A binder at this site on a bacterial DUF4279 domain-containing protein had to satisfy a mixed surface: exposed backbone where a loop ran into a strand, charged glutamates and lysines, and small hydrophobic patches between them. Covering polar groups costs them their water, so they generally need new partners.

The target sequence was: MDISGSFIFSIKDKRLNFKNIEDNLHIEPTKLIKKGQMVGKLKNFEAPFDIWSFEISITDYKNFFNDLLNLLELLNPYSQYIKEISLNYENVTIDCYLRTKYGQIGFQMDNKIINKLANLGLSLNYHILSYGEAAD

The starting antibody Fv was: VH: QVQLVQSGAEVKKPGSSVKVSCKASGYTKRVYSINWVRQAPGQGLEWMGWILTQISHRYYNPKFKGRVTITADKSTSTAYMELSSLRSEDTAVYYCARTIAGRALAYWGQGTTVTVSS VL: DIVMTQSPDSLAVSLGERATINCRSSQSLDDGIYGYQLEWYQQKPGQPPKLLIYKESTRASGVPDRFSGSGSGTDFTLTISSLQAEDVAVYYCFHTSDNPYTFGGGTKVEIK

Predicted structure:
């Protein structure tokens, strides 16, 4: 089954303490956006909030939850901090962006993944774009 | 002061393998991406792949048809690129580079010359 | 794979004059939030590449004001507003929009 996309761990709020995040998460972010920063294709939209995010691309297209497990393994040493900021910031989540050429896909999120998400205090949001081709 | 220091030049025979090291220093962060880029004499830059340090998350340019293996050693802050089944056209300078936000390759190693000759 | 096409292959410009380098991608480099995942690198003989511009138009730290990046969609430009002697180099565009990442073929800039 051909799936592409990414998993993104994001910290979003109207005001992030970026220095505190960098002091406690020893992860190089893939995006840093400050509220009011001009964004979008024509740089004509002001960002409505601060964003710190870290993205990994899906590289195991047959078992894309293996890429999620890789992300959760990276985050695990920071679980206490992540739970703390989840109480203080508006949005601390993992977003899964999936693209598929097929109209139907199936996948299983096993209890190992569910337990790791729960232990981190994180929700997983799905964003799925299907182009409607028949399976096989 | 961020530094990437690569291993020294190598001369190899066709059919053999080479493993180039890239030691990172001056970083406060444990998780970052190391990319490998090569440049044959008189030619442009060619991207080979990336690895996220601390885990097995990596991607190789399909152009190398499985000849590239990129690894990292957490304990020594060192990344490695191994290229197998060497050919004369693999003669090049091999660079490692580290990303900043936006995936930009802001920090580069000094380069490692690999010469493949019979 | 996204193909990056640079033009011209080489360029001779008088000192103090404007140099313009073009790069075209085979598909959009849009990141949605950042704009475009397009970078420019400078390489002098015997040296590693040096980051000049990232996110299509953001100047890297320590890069002189005469370097600017612009463009949108699939068409991007590096401009050197007043060419200096130290700007003689090969310039590469590079994308990180999708795997695999690819460089353009390079543009050699010389003094006329």

Antibody residues are marked HC (heavy chain) or LC (light chain) and numbered sequentially along each chain; unmarked residues belong to the target. Nothing was measured: every structure was modelled, and every effect on binding was a computational judgment of the modelled interface.

Tyrosine in place of HC Gly102 was predicted to improve binding. Glycine had offered only a backbone hydrogen bond to Thr30. Tyrosine kept it, lay against Lys31 and hydrogen-bonded to the Leu32 backbone, suggesting that a ring with a polar tip suited this strand. The mutant became the parent sequence.

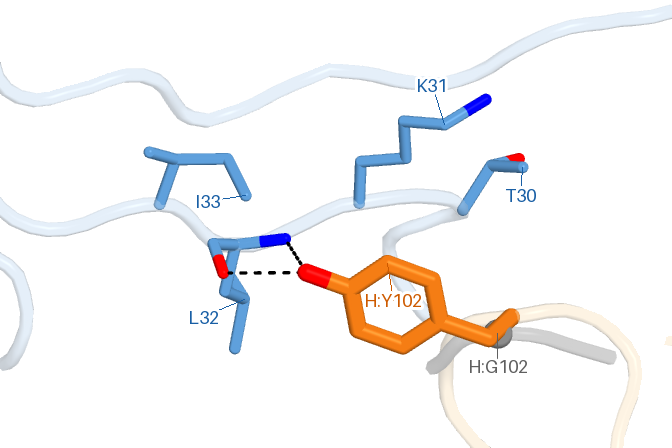
Tyrosine in place of HC Gly102 beside Thr30, Lys31 and Leu32, with the old residue gray, the new one orange and the target blue. In every panel, a dashed line is a polar contact in that particular model; the discussion ignores those that don't recur across predictions.

With aspartate in place of HC Lys29, threonine in place of HC Ala101 and aspartate in place of LC Ser57, predicted affinity rose. HC Asp29 traded a salt bridge with Glu28 for a hydrogen bond to His26, HC Thr101 added packing against Pro29 and Leu32, and LC Asp57 turned a hydrogen bond with Lys43 into a salt bridge. None could be credited separately, and all three were carried forward.

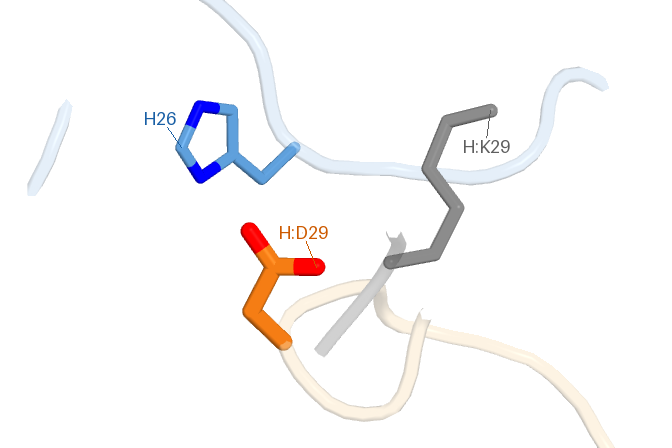
Aspartate in place of HC Lys29 near His26, with the old binder laid onto the new pose.

Tyrosine in place of HC Trp50, glycine in place of HC Arg103 and phenylalanine in place of LC Ile33 were predicted to impair binding severely. The pose shifted. HC Tyr50 bonded to Ser57 where tryptophan had rested on Thr59, and HC Gly103 lost the salt bridge to Glu55. LC Phe33 gave up a backbone bond with Gly40 and met Ile8, Lys12 and Tyr97 instead. The parent sequence stood.

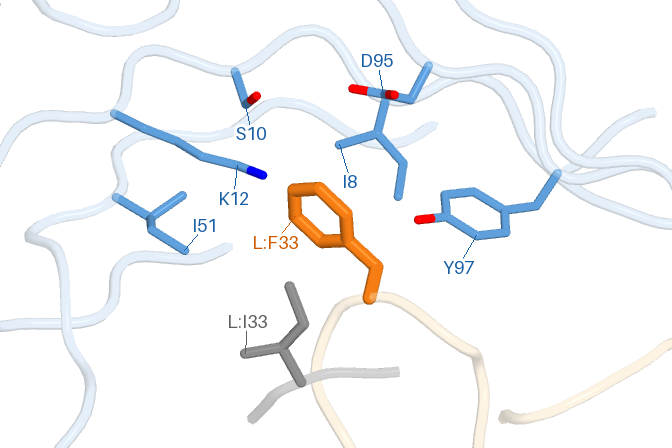
Phenylalanine in place of LC Ile33 near Ile8, Lys12 and Tyr97, with the old binder laid onto the new pose.

Isoleucine in place of HC Thr99, valine in place of HC Ile100 and leucine in place of LC Tyr34 made predicted affinity fall steeply. Both HC residues had only grazed Glu28, whereas LC Tyr34 had covered Lys31, Ile33 and Ile51. The mutant could not be placed reliably, leaving the cause unresolved, and was dropped.

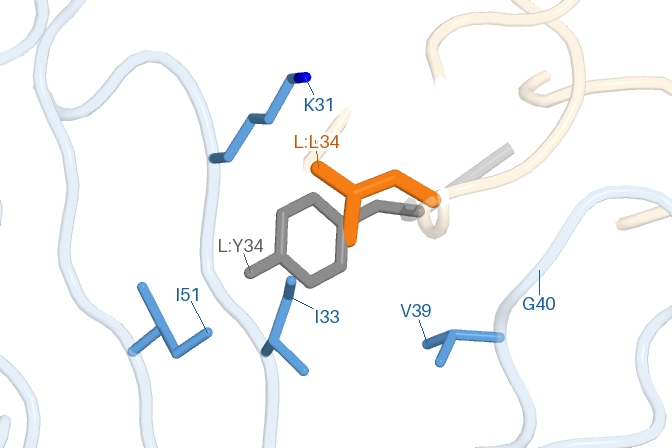
Leucine in place of LC Tyr34, with Lys31, Ile33 and Ile51.

For serine in place of HC Arg30 and glutamine in place of LC Asp31, predicted affinity fell sharply. Arginine had packed against His26 and bonded to the backbone of Glu22 and Leu25, probably beyond serine's reach. LC Gln31 replaced packing against Lys31 with a hydrogen bond, but neighboring LC Asp30 lost its salt bridge to Lys41. Neither mutation was kept.

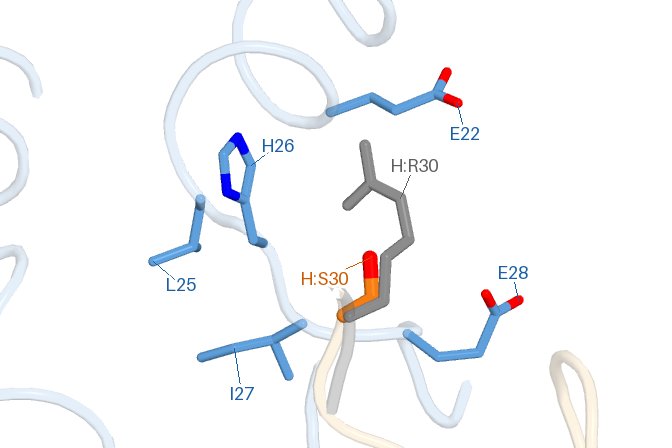
Serine in place of HC Arg30, with Glu22, Leu25 and His26.

Alanine in place of HC Val31, leucine in place of HC His57 and serine in place of HC Thr101 were predicted to impair binding greatly. Valine had contacted Ile27 and Leu74, threonine Pro29 and Leu32, and histidine Ile56, Thr59, Asp67, Asn70 and the Ser57 backbone. Leucine may have suited that largely polar patch poorly, but no dependable pose emerged to support this. The parent sequence was retained.

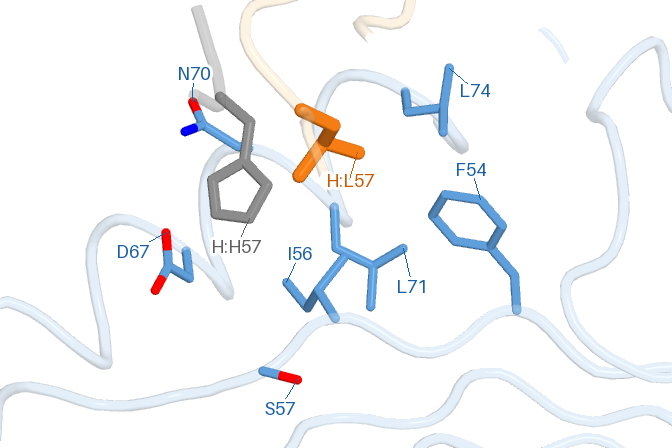
Leucine in place of HC His57, with Ile56, Ser57, Asp67 and Asn70.

Serine in place of HC Thr99, threonine in place of LC Ile33 and serine in place of LC Tyr34 left predicted affinity about level. HC Ser99 remained marginal to the interface. LC Ser34 still touched Ile33 but lost Lys31 and Ile51, a loss perhaps offset by a new hydrogen bond from LC Thr33 to Lys31. The mutant was not adopted.

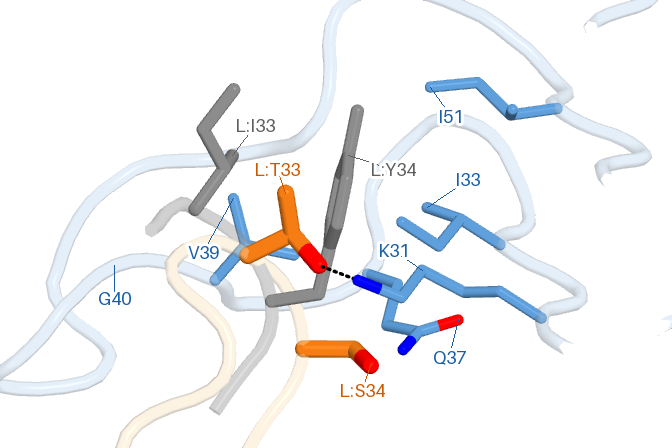
Serine in place of LC Tyr34 and threonine in place of LC Ile33, with Lys31, Ile33 and Gly40.

With lysine in place of HC His57 and glycine in place of HC Tyr102, predicted affinity fell. Lysine gained a salt bridge to Asp67 and a hydrogen bond to Thr59, while glycine surrendered the contacts with Lys31 and Leu32. Since tyrosine had helped on its own, its removal was the likelier cause. Both mutations were discarded.

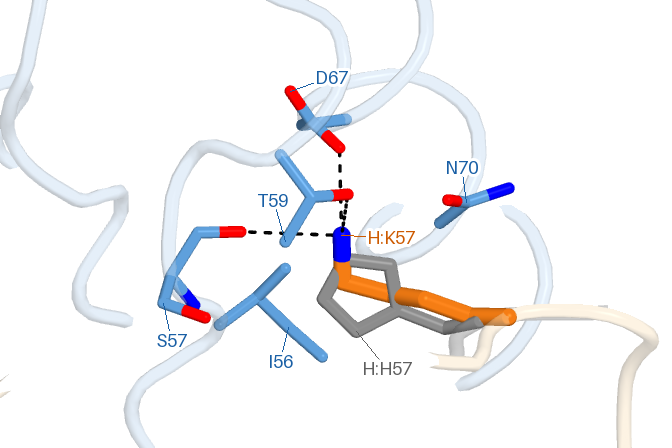
Lysine in place of HC His57, with Ser57, Thr59 and Asp67.

Alanine in place of HC Val31, paired with aspartate in place of LC Gln37, was predicted to improve binding. Alanine lost Leu74 but preserved the backbone bonds to His26 and Glu28, and HC Tyr27 gained a hydrogen bond to Glu22. LC Asp37, like glutamine, scarcely reached Lys31, though longer-range attraction may have helped. Alanine alone therefore seemed unlikely to explain the earlier loss of a reliable pose. Both mutations entered the parent sequence.

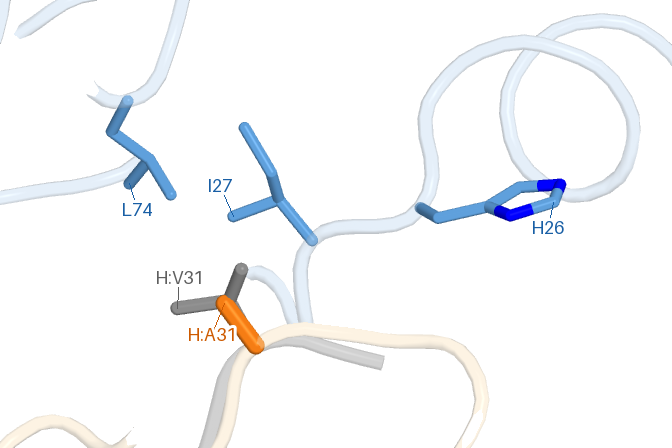
Alanine in place of HC Val31, with His26, Ile27 and Leu74.

Phenylalanine in place of HC Ser33, tyrosine in place of HC Arg103 and phenylalanine in place of LC Tyr34 raised predicted affinity. HC Phe33 reached Phe54, where serine had made no lasting contact. HC Tyr103 exchanged the Glu55 salt bridge for a hydrogen bond and leaned on Thr30, while LC Phe34 kept tyrosine's packing partners. Added aromatic packing plausibly drove the gain, and all three were kept.

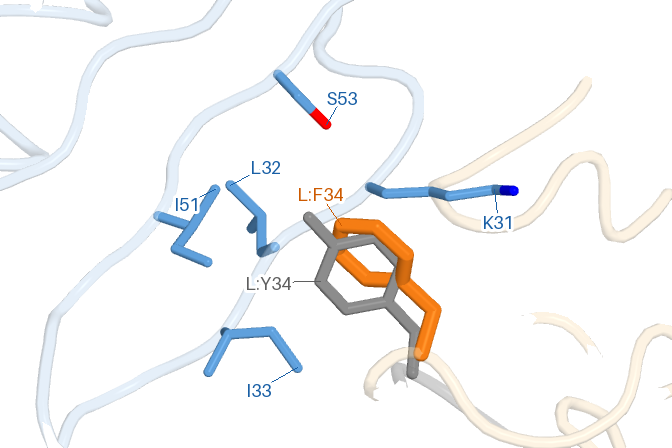
Phenylalanine in place of LC Tyr34, with Lys31, Ile33 and Ile51.

Glutamine in place of HC Leu52, serine in place of HC Arg58 and phenylalanine in place of LC Tyr36 brought a large fall in predicted affinity. HC Gln52 lost leucine's packing against Phe54, HC Ser58 stayed peripheral near Thr59, and LC Phe36 settled against Lys41. A polar amide beside Phe54 was a plausible cause, although HC Tyr27 also lost packing. The mutant was set aside.

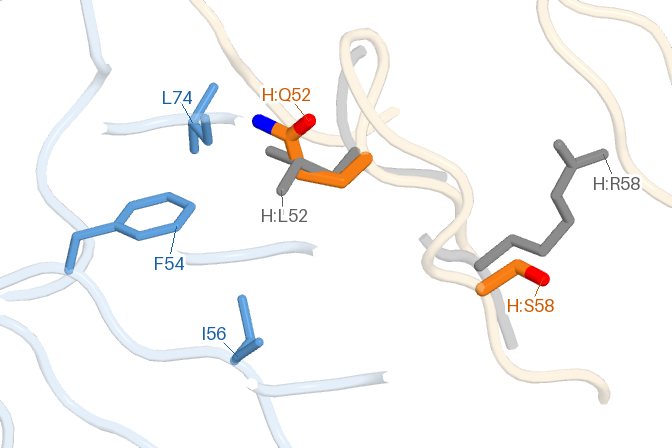
Glutamine in place of HC Leu52 and serine in place of HC Arg58, with Phe54, Ile56 and Leu74.

Histidine in place of HC Ser56 made little difference to predicted binding. Serine had only brushed Asn70, and histidine found no stable partner, so the position appeared to contribute little. Serine stayed.

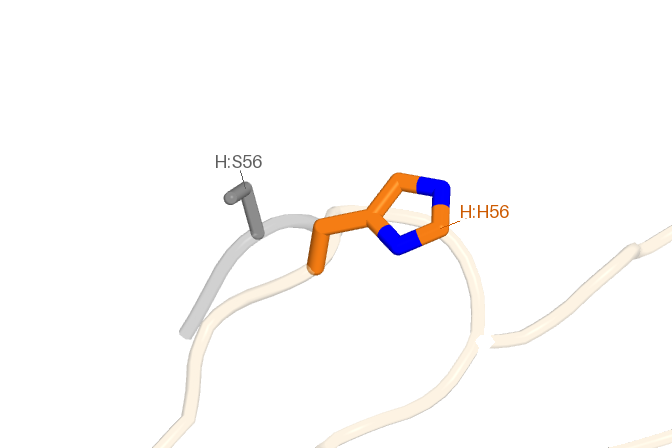
Histidine in place of HC Ser56, with no target residue close enough to draw.

Arginine in place of HC Thr101 was predicted to impair binding. It still met Leu32 but no longer Pro29, and HC Ala31 lost its packing against Ile27. A compact side chain seemed to fit here better than a long, charged one, and threonine was retained.

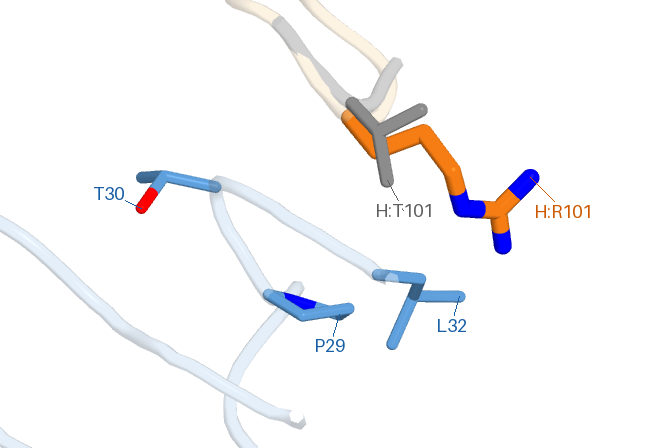
Arginine in place of HC Thr101, with Pro29, Thr30 and Leu32.

With leucine in place of HC Arg30, predicted affinity fell. Leucine maintained contact with His26 but could supply neither the hydrogen bond to the Glu22 backbone nor the salt bridge to Glu28, and HC Tyr27 lost its hold on both glutamates. Consistent with the serine mutant, the position appeared to need arginine's long reach and charged tip, so arginine remained.

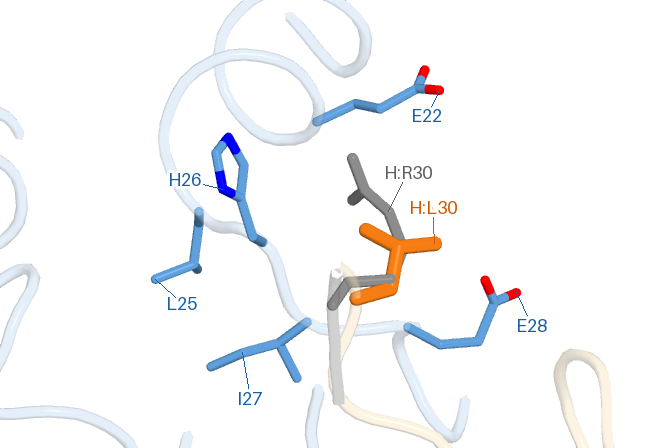
Leucine in place of HC Arg30, with Glu22, His26 and Glu28.

Phenylalanine in place of HC Tyr103 left predicted affinity essentially unchanged. The hydrogen bond to Glu55 disappeared, but the ring lay against both Thr30 and Glu55, suggesting that the hydroxyl was dispensable. The parent sequence kept tyrosine.

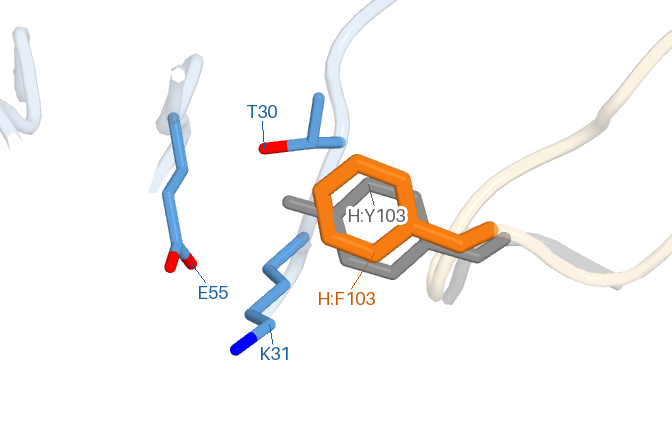
Phenylalanine in place of HC Tyr103, with Thr30, Lys31 and Glu55.

Asparagine in place of LC Tyr36 was predicted to be roughly neutral. Tyrosine had hardly reached Lys41 and asparagine made no persistent contact, so there was apparently little to lose. The mutation was not carried forward.

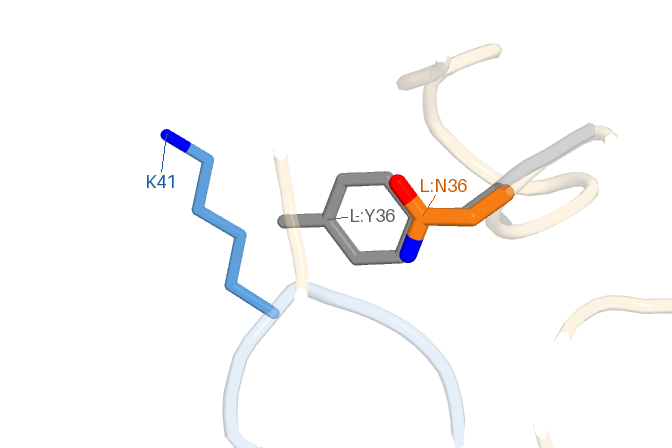
Asparagine in place of LC Tyr36, with Lys41.

The best design overall carried HC Asp29, HC Ala31, HC Phe33, HC Thr101, HC Tyr102, HC Tyr103, LC Phe34, LC Asp37 and LC Asp57. Its interface was confidently modelled, and it was predicted to bind far better than the starting Fv.

Its sequence was: VH: QVQLVQSGAEVKKPGSSVKVSCKASGYTDRAYFINWVRQAPGQGLEWMGWILTQISHRYYNPKFKGRVTITADKSTSTAYMELSSLRSEDTAVYYCARTITYYALAYWGQGTTVTVSS VL: DIVMTQSPDSLAVSLGERATINCRSSQSLDDGIFGYDLEWYQQKPGQPPKLLIYKEDTRASGVPDRFSGSGSGTDFTLTISSLQAEDVAVYYCFHTSDNPYTFGGGTKVEIK

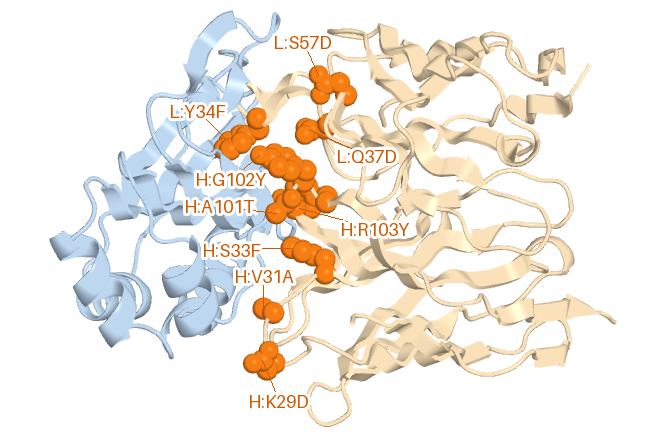
The whole final complex, with the target pale blue, the binder pale orange and side chains that differ from the start as orange spheres.

Taken together, the predictions favored a binder that paired with the target's backbone from His26 to Leu32, through a small residue at HC 31 and tyrosine at HC 102. Alongside these, they favored arginine at HC 30 for Glu22 and Glu28, and compact threonine at HC 101 against Pro29 and Leu32. Either tyrosine or phenylalanine served at HC 103. With less certainty, because the mutations came in groups, they favored hydrophobic side chains at HC 33 and HC 52 around Phe54, a ring at LC 34 over Lys31, Ile33 and Ile51, and aspartate at LC 57 facing Lys43. HC 56 and LC 36 tolerated the single mutations tried. The predictions argued against leucine at HC 30, arginine at HC 101 and glycine at HC 102, and more tentatively against serine at HC 30, glutamine at HC 52, leucine at HC 57 and glycine at HC 103.